# Fitting a helical minibinder to an Apibacter glycosyltransferase

A phenylalanine near the end of a helix is the landmark of this site: aromatic side chains from both of the binder's interface helices gather around it. It belongs to a largely hydrophobic surface, edged with charged residues, on a GT2-family glycosyltransferase from Apibacter. The binder is a 69-residue miniprotein.

Target sequence: MKNNIFAIIVIYNGMQKHWIQKCFESLLKSSLKINIIAIDNVSTDGSVEFIKKNYPIVDLIENQSNEGFGKANNIGIKRAYEKGADYFFLLNQDAWVQERTVEVLIKNSINHPDYGILSPLHMNGEGSLIDQGFYNCINPFKSRKLYSVLSTHKTTEEVIFNFDFVPAACWLLPKKTIERVGGFNPTFYHYAEDDNYTHRMRFHSMKVGVVPSVHVYHDREERSPHVYFDALLTKYKRKVLLDISNPLLKGNRILVEYRLLLSDLFKAFLFLDLKSGKLVLNKFMILIKLKEKEILKNKKISEKEGMNFL

Starting binder: MKKTKKEKLIERLKELYKEGFELYDFLINNDDADTDDYIKFFLLMIEYFSTYEEYMKEIEKEDDDDDDD

Co-folded model of the target and the binder:
Amino acid sequence: MKNNIFAIIVIYNGMQKHWIQKCFESLLKSSLKINIIAIDNVSTDGSVEFIKKNYPIVDLIENQSNEGFGKANNIGIKRAYEKGADYFFLLNQDAWVQERTVEVLIKNSINHPDYGILSPLHMNGEGSLIDQGFYNCINPFKSRKLYSVLSTHKTTEEVIFNFDFVPAACWLLPKKTIERVGGFNPTFYHYAEDDNYTHRMRFHSMKVGVVPSVHVYHDREERSPHVYFDALLTKYKRKVLLDISNPLLKGNRILVEYRLLLSDLFKAFLFLDLKSGKLVLNKFMILIKLKEKEILKNKKISEKEGMNFL
Amino acid sequence: MKKTKKEKLIERLKELYKEGFELYDFLINNDDADTDDYIKFFLLMIEYFSTYEEYMKEIEKEDDDDDDD
């Protein structure tokens, strides 16, 4: 059985905390041979030079501008496909895997052909806690069975659980996923491109699986959120883009967003509530600035099977 | 007789209030309303809240002027 495996890693200022070194070394120590494609999004911290000097076997693509996470991965996915990849392993530059992680994920992909994305259990960089972003996806209310096998130490390599979403920090994609769904939707420059991808994958009747017997370690920097309207409005825009791009949702989703704002705005108008009114009007400004034709075009592309956006 | 700034602002607020109710009523009773119809209402509300804010500033100026007595 031929397993041509390509890891695809987006690089952006990855010299901190030895991220690139830990990430690449874990792939080079894998139980299966993994070909590495790195896509640099115009790093300024010496990442490119470090990779060229220390990892000459890595296929390094240097972008001319920062393309964001989704487009950068699409470049790597396309190159891997042209080189005959059977499996596409998307891995963040700040993440690293166990020796057998990719092997066990591939075995599960073969045994469960209805899964289009397979993920290990995500741990923090130290391996002491489940990664917070991943924990939010697999909390006890979503998967009692997963929690039970973790709590009873009964995670065998054959165990896989279905979820609606897992973060793209570590995704194994079999070739059929690329051929049926394609790449990331360019509507999403930063954030939510992985949510959209799983919406599209489910629209095309494929599942997301978690294999808890193997791990990825993800070393996130702690960040304080900006504490004012920009954070709230950023979340609103992200939600709107996801909803209007989601092929699982029917109807005129843009019109629905205006309808959702109408009652809040009228209430602010009736009660002369300037604060609430200004918030709703800022959300309105986000809606009228959307590139509606482009967003809807990409949604329509997403509804057909194919190597979309690649 | 020329109208004061305060008087012009309240007259505009009355117009905007009436138009706001009419557009809202149209939107909630018309299944055929499109995004342009909604945009008209939201633009009207931008002017309404801006005009209201300016009117409140005029009221504060009158109160401050009277306090000197």

All structures and binding effects here are computed, and none has been tested at the bench.

That phenylalanine is the target's Phe269. The binder's first helix lies against it, Leu262, Phe266 and Leu270, while the second runs from the target's Leu255 and Tyr258 to Leu272 and Lys278. Each mutant is made from, and compared with, the best design so far, called the incumbent.

## M45F

The binder's Met45, midway along helix 2, rests against the target's Leu265 and Phe269. Substituting phenylalanine flags a possible loss of affinity in the prediction. The mutant has no reliable modelled pose, so its contacts cannot be read. A rigid ring may not fit where a slender, flexible chain does. Met45 stays.

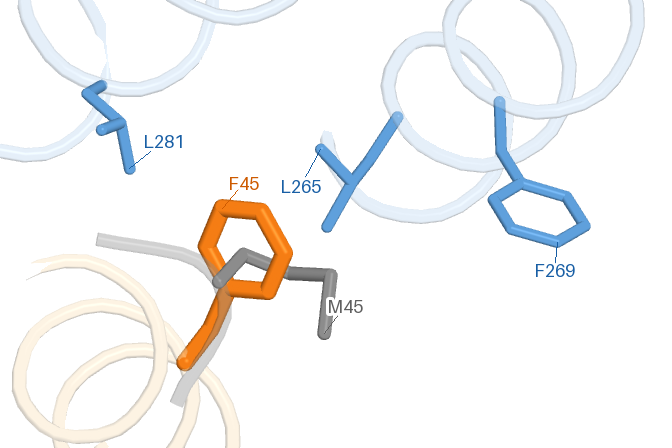
M45F beside the target's Leu265, Phe269 and Leu281, with the old side chain gray, the new one orange and target residues blue. Each close-up shows one of several predicted models, with close polar atoms joined by dashes; the discussion ignores those that don't recur across predictions.

## Y17R/I46K

In the binder, Tyr17 of helix 1 touches the target's Phe269, and Ile46 of helix 2 touches Leu281 and Phe284. Of the incumbent and this mutant, the mutant is predicted to bind better, and it takes over.

Arg17 keeps the Phe269 contact and adds a hydrogen bond to that residue's backbone, plausibly because carbonyls near a helix end are free to accept one. Lys46 retains only Leu281. The binder's Phe42 trades the target's Tyr258 for Met285 and Ile288, while its Thr35 loses Leu255 and its Ile39 loses Phe284. Neither substitution can be credited separately.

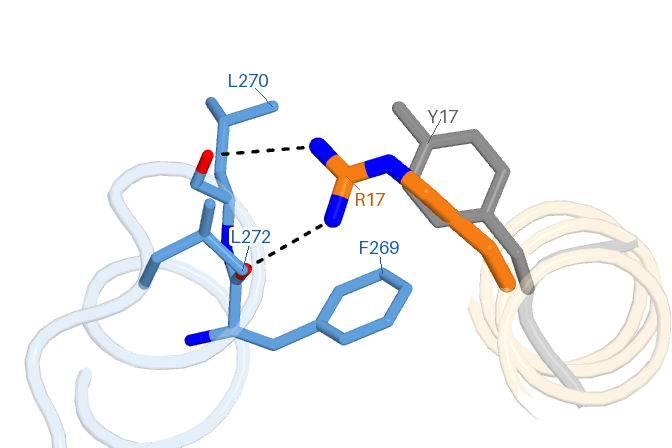
Y17R with the target's Phe269, Leu270 and Leu272.

## Y38F/F42L

The binder's Tyr38 sits among the target's Leu255, Tyr258, Arg259 and Leu262, hydrogen-bonding to Arg259. Its Phe42 lies against Leu281, Phe284, Met285 and Ile288. With Y38F/F42L, the binder is predicted to grip the target far worse, and the pair is dropped.

No dependable pose emerges. One substitution removes a hydrogen-bonding hydroxyl and the other shrinks a well-surrounded side chain, so either or both could be responsible.

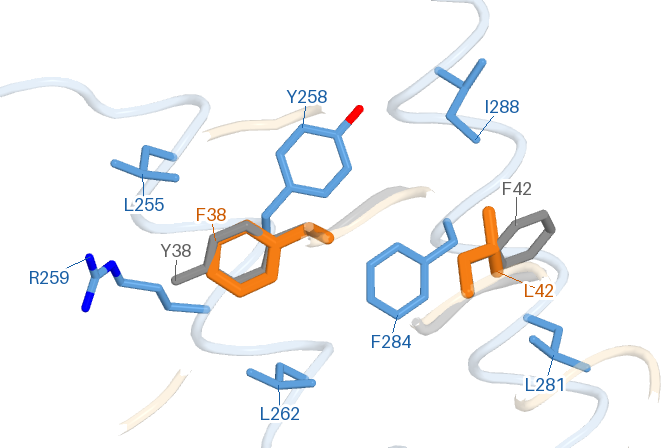
Y38F/F42L with the target's Leu255, Tyr258, Arg259, Leu262, Leu281, Phe284 and Ile288.

## F42Y

Here the binder's Phe42, against the target's Leu281, Phe284, Met285 and Ile288, gains a hydroxyl. The computed effect on binding is an improvement, and Tyr42 is carried forward.

The tyrosine has the same neighbours and shows no new hydrogen bond, so the contacts do not explain the gain. Perhaps the slightly longer side chain fills the space better.

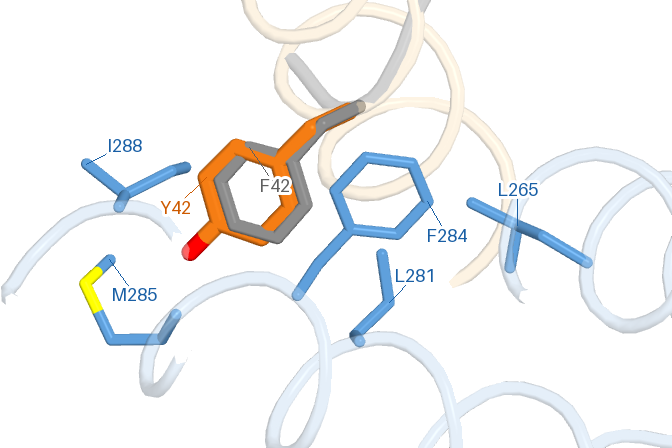
F42Y amid the target's Leu265, Leu281, Phe284, Met285 and Ile288.

## D31V/Y42W

The binder's Asp31, in the loop between the helices, only grazes the target's Arg259, while Tyr42 occupies the patch formed by Leu281, Phe284, Met285 and Ile288. In the model, D31V/Y42W seems inconsequential for binding, and the incumbent stands.

Val31 makes no lasting contact. Trp42 covers the same patch and hydrogen-bonds to the backbone of Leu281, and the binder's Arg17 picks up a bond to the backbone of Leu270. The patch appears to accept a larger aromatic, though opposing effects of the two substitutions could be cancelling.

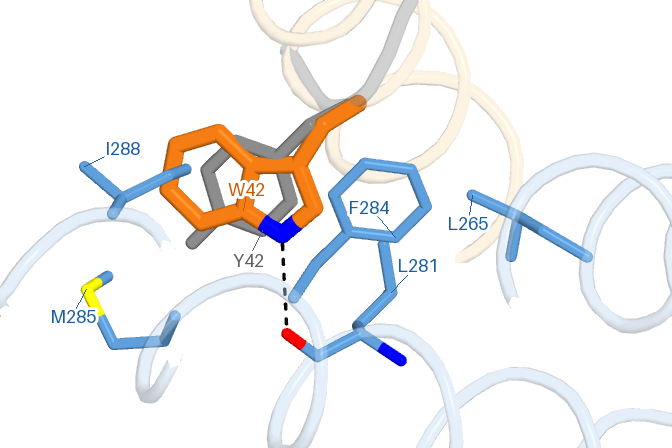
Y42W amid the target's Leu265, Leu281, Phe284, Met285 and Ile288.

## A33Y

Ala33, also in the binder's loop, just brushes the target's Leu255. The binder bearing A33Y is predicted to stick less well than the incumbent, so alanine stays.

Tyr33 does settle against Leu255, but the binder's Tyr38 loses its packing against Arg259 and picks up Phe284. The added bulk may be nudging a more useful side chain out of place.

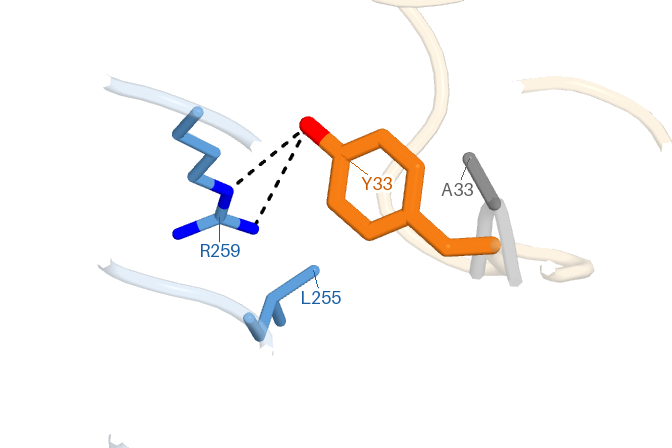
A33Y near the target's Leu255 and Arg259.

## Y42F/F49S

The binder's Tyr42 returns to phenylalanine in the patch around the target's Phe284. Its Phe49, which touches Ala268, Phe269, Leu274, Gly277 and Leu281, becomes serine. The prediction flags a possible large loss of affinity, and neither substitution is kept.

The mutant cannot be placed with confidence. Phe42 undoes an earlier gain but was compatible with a defined pose, which casts suspicion on Ser49. A small polar residue would leave bare the hollow beside the target's Ala268 and Gly277.

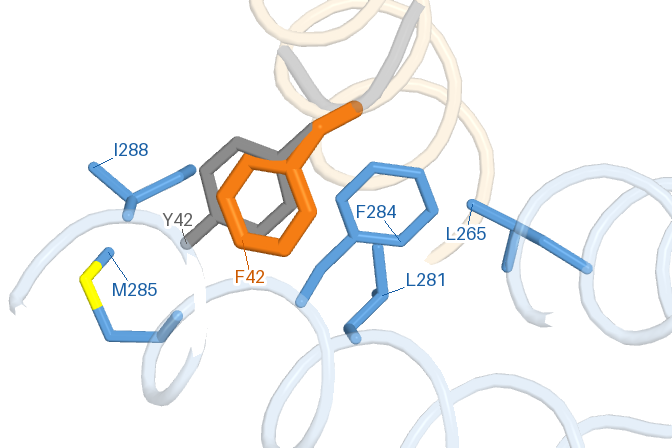
Y42F, laid onto the earlier design's pose, with the target's Leu265, Leu281, Phe284, Met285 and Ile288.

## M45L

The binder's Met45, against the target's Leu265 and Phe269, now becomes leucine. Between the two designs, the incumbent is predicted to be much the better binder, and it remains.

Leu45 touches the same residues. Farther along the helix, the binder's Tyr38 loses its hydrogen bond to Arg259 and its Thr35 regains Leu255, suggesting that the helix shifts. Since phenylalanine also fares worse, this position seems to need methionine's unbranched shape as well as its hydrophobicity.

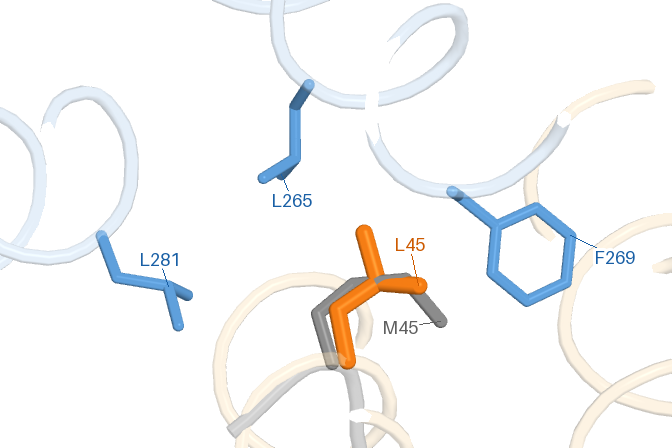
M45L beside the target's Leu265, Phe269 and Leu281.

## Y42K/E53R

The binder's Tyr42 lies in the hydrophobic patch around the target's Phe284, and its Glu53 touches Leu274 and forms a salt bridge with Lys278. With Y42K/E53R, the modelled grip is far weaker, and the pair is discarded.

There is no trustworthy pose to inspect. Lys42 would bring a charge into nonpolar surroundings and Arg53 would face a like charge, but this mutant cannot separate those costs.

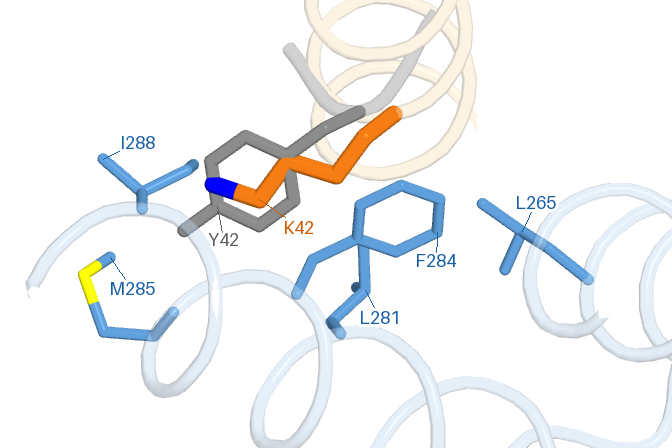
Y42K with the target's Leu265, Leu281, Phe284, Met285 and Ile288.

## R17L

The binder's Arg17 leans on the target's Phe269, and leucine offers a purely hydrophobic alternative. The predicted effect is a large reduction in binding, so arginine is retained.

Leu17 still touches Phe269, and the contacts alone do not account for the drop. Arginine's ability to donate hydrogen bonds to the target's backbone is a plausible difference, although those bonds appear in only some models.

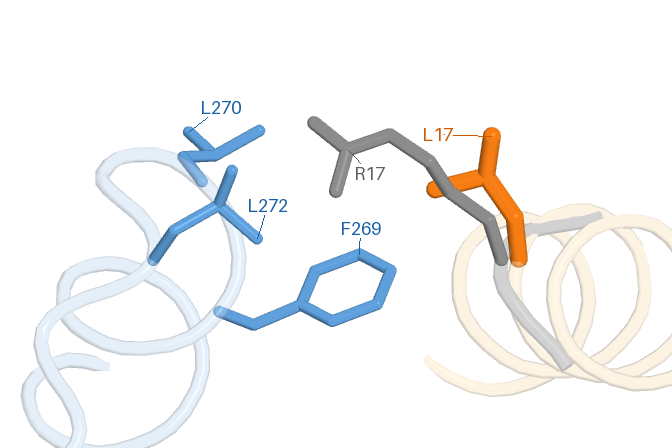
R17L with the target's Phe269, Leu270 and Leu272.

## F21I/Y42F

The binder's Phe21, on helix 1, meets the target's Phe266, Phe269 and Leu270, and its Tyr42 meets Leu281, Phe284, Met285 and Ile288. F21I/Y42F appears unfavorable to predicted binding and is set aside.

Ile21 no longer reaches Leu270, and Phe42 holds only Phe284. Both smaller side chains cover less of the target, but reversing F42Y is already expected to cost something, so the share due to Ile21 is unclear.

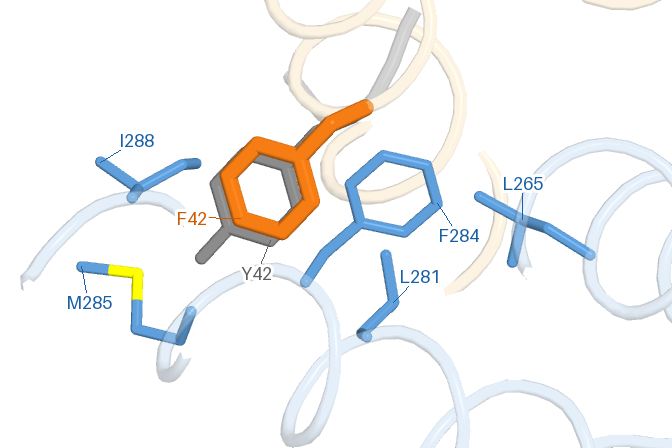
Y42F among the target's Leu265, Leu281, Phe284, Met285 and Ile288.

## R17W/E53F

Aromatics replace the binder's Arg17, beside the target's Phe269, and its Glu53, which touches Leu274 and pairs with Lys278. This mutant is predicted to stick far less well than the incumbent, which stays.

Trp17 touches Phe269 and Leu270, while Phe53 finds no stable partner. The loss cannot be apportioned, though it agrees with R17L in suggesting that hydrophobic contact is no substitute for arginine at position 17.

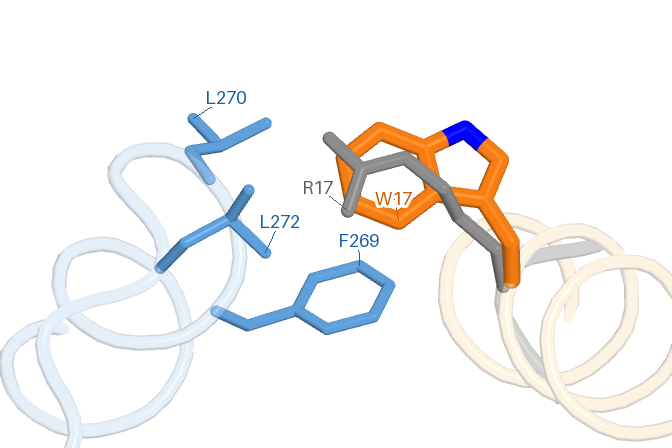
R17W with the target's Phe269, Leu270 and Leu272.

## Y42K

Lysine alone now replaces the binder's Tyr42, neighbour of the target's Leu281, Phe284, Met285 and Ile288. The model flags a possible steep loss of affinity, and tyrosine is kept.

Lys42 reaches all of these but Ile288, and the binder's Phe49 adds a contact with Leu265. A thin chain with an unpaired charge probably makes a poor replacement for a ring here. This substitution could by itself explain the Y42K/E53R result.

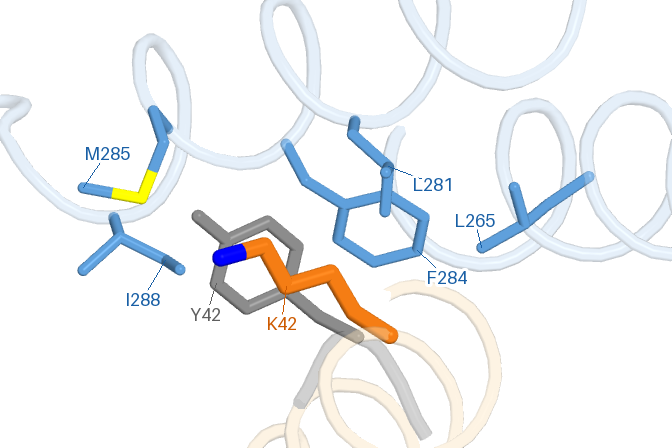
Y42K amid the target's Leu265, Leu281, Phe284, Met285 and Ile288.

## A33V/F49M

The binder's Ala33 skims the target's Leu255, and its Phe49 nestles among Ala268, Phe269, Leu274, Gly277 and Leu281. Of incumbent and mutant, the incumbent is by far the better predicted binder and keeps its place.

Val33 remains marginal, while Met49 loses Phe269 and Leu281. Together with the mutant carrying Ser49, this suggests that the hollow needs a broad ring, although neither substitution at 49 is tested alone.

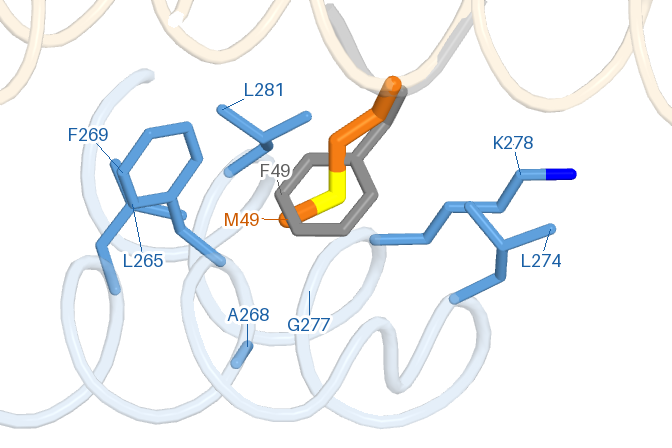
F49M with the target's Leu265, Ala268, Phe269, Leu274, Gly277, Lys278 and Leu281.

## A33N/T35K

The binder's Ala33 makes only glancing contact with the target's Leu255, and its Thr35, early in helix 2, touches Tyr258. With A33N/T35K, the binder is predicted to grip better, and this becomes the incumbent.

Asn33 stays peripheral. Lys35 keeps Tyr258 and forms a salt bridge with the target's Glu292. That pairing is the likeliest source of the gain, but an effect of asparagine on the loop cannot be excluded.

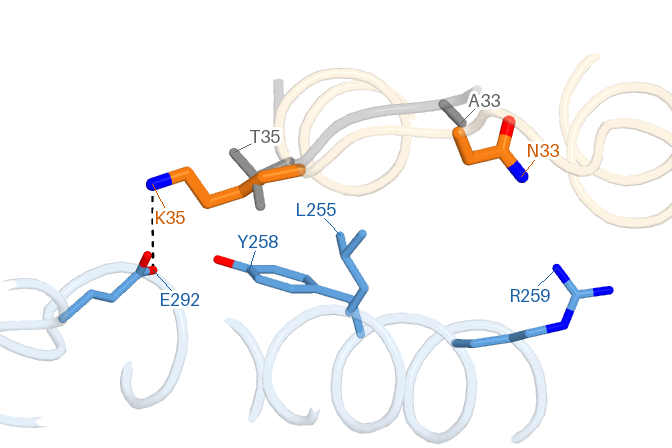
A33N/T35K with the target's Leu255, Tyr258, Arg259 and Glu292.

## E53R

The binder's Glu53, touching the target's Leu274 and paired with Lys278, has its charge reversed. The computed effect on binding is neutral, so glutamate stays.

Arg53 loses the salt bridge and scarcely reaches Leu274. That bridge probably contributes little, as is common for ion pairs at an exposed edge.

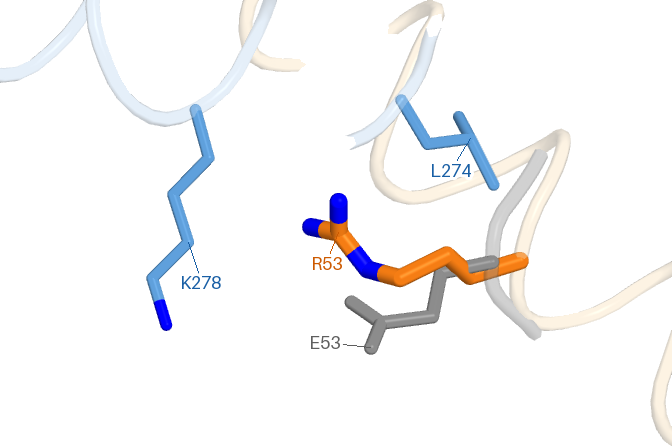
E53R beside the target's Leu274 and Lys278.

## What this target wants from a binder

The best design carries Y17R/A33N/T35K/F42Y/I46K. It has a confidently modelled interface and is predicted to bind far better than the start.

Final binder: MKKTKKEKLIERLKELRKEGFELYDFLINNDDNDKDDYIKFYLLMKEYFSTYEEYMKEIEKEDDDDDDD

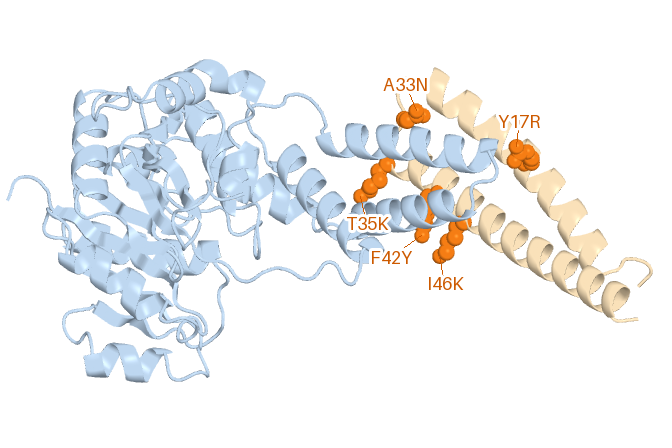
The final complex, with the target pale blue, the binder pale orange and side chains that differ from the start as orange spheres.

The predictions favor a closely fitted hydrophobic stripe along the binder's helix 2. Position 42 prefers tyrosine, and may tolerate tryptophan, against the target's Leu281, Phe284, Met285 and Ile288. Position 45 prefers methionine beside Leu265 and Phe269. Phe49 in the hollow by Ala268 and Gly277, Tyr38 bonded to Arg259 and Phe21 against Phe266 and Phe269 also look worth keeping, though each is changed only in double mutants. The binder's Tyr24, Leu27, Ile39, Phe41, Tyr48 and Tyr52 complete the surface but are untested.

At the rim, the models favor arginine at binder position 17, near the backbone of the target's Phe269 and Leu270, and probably lysine at 35, opposite Glu292. The sign of the charge at 53 matters little. They disfavor lysine at 42, leucine or phenylalanine at 45, leucine at 17, tyrosine at 33 and, less certainly, losing the ring at 49.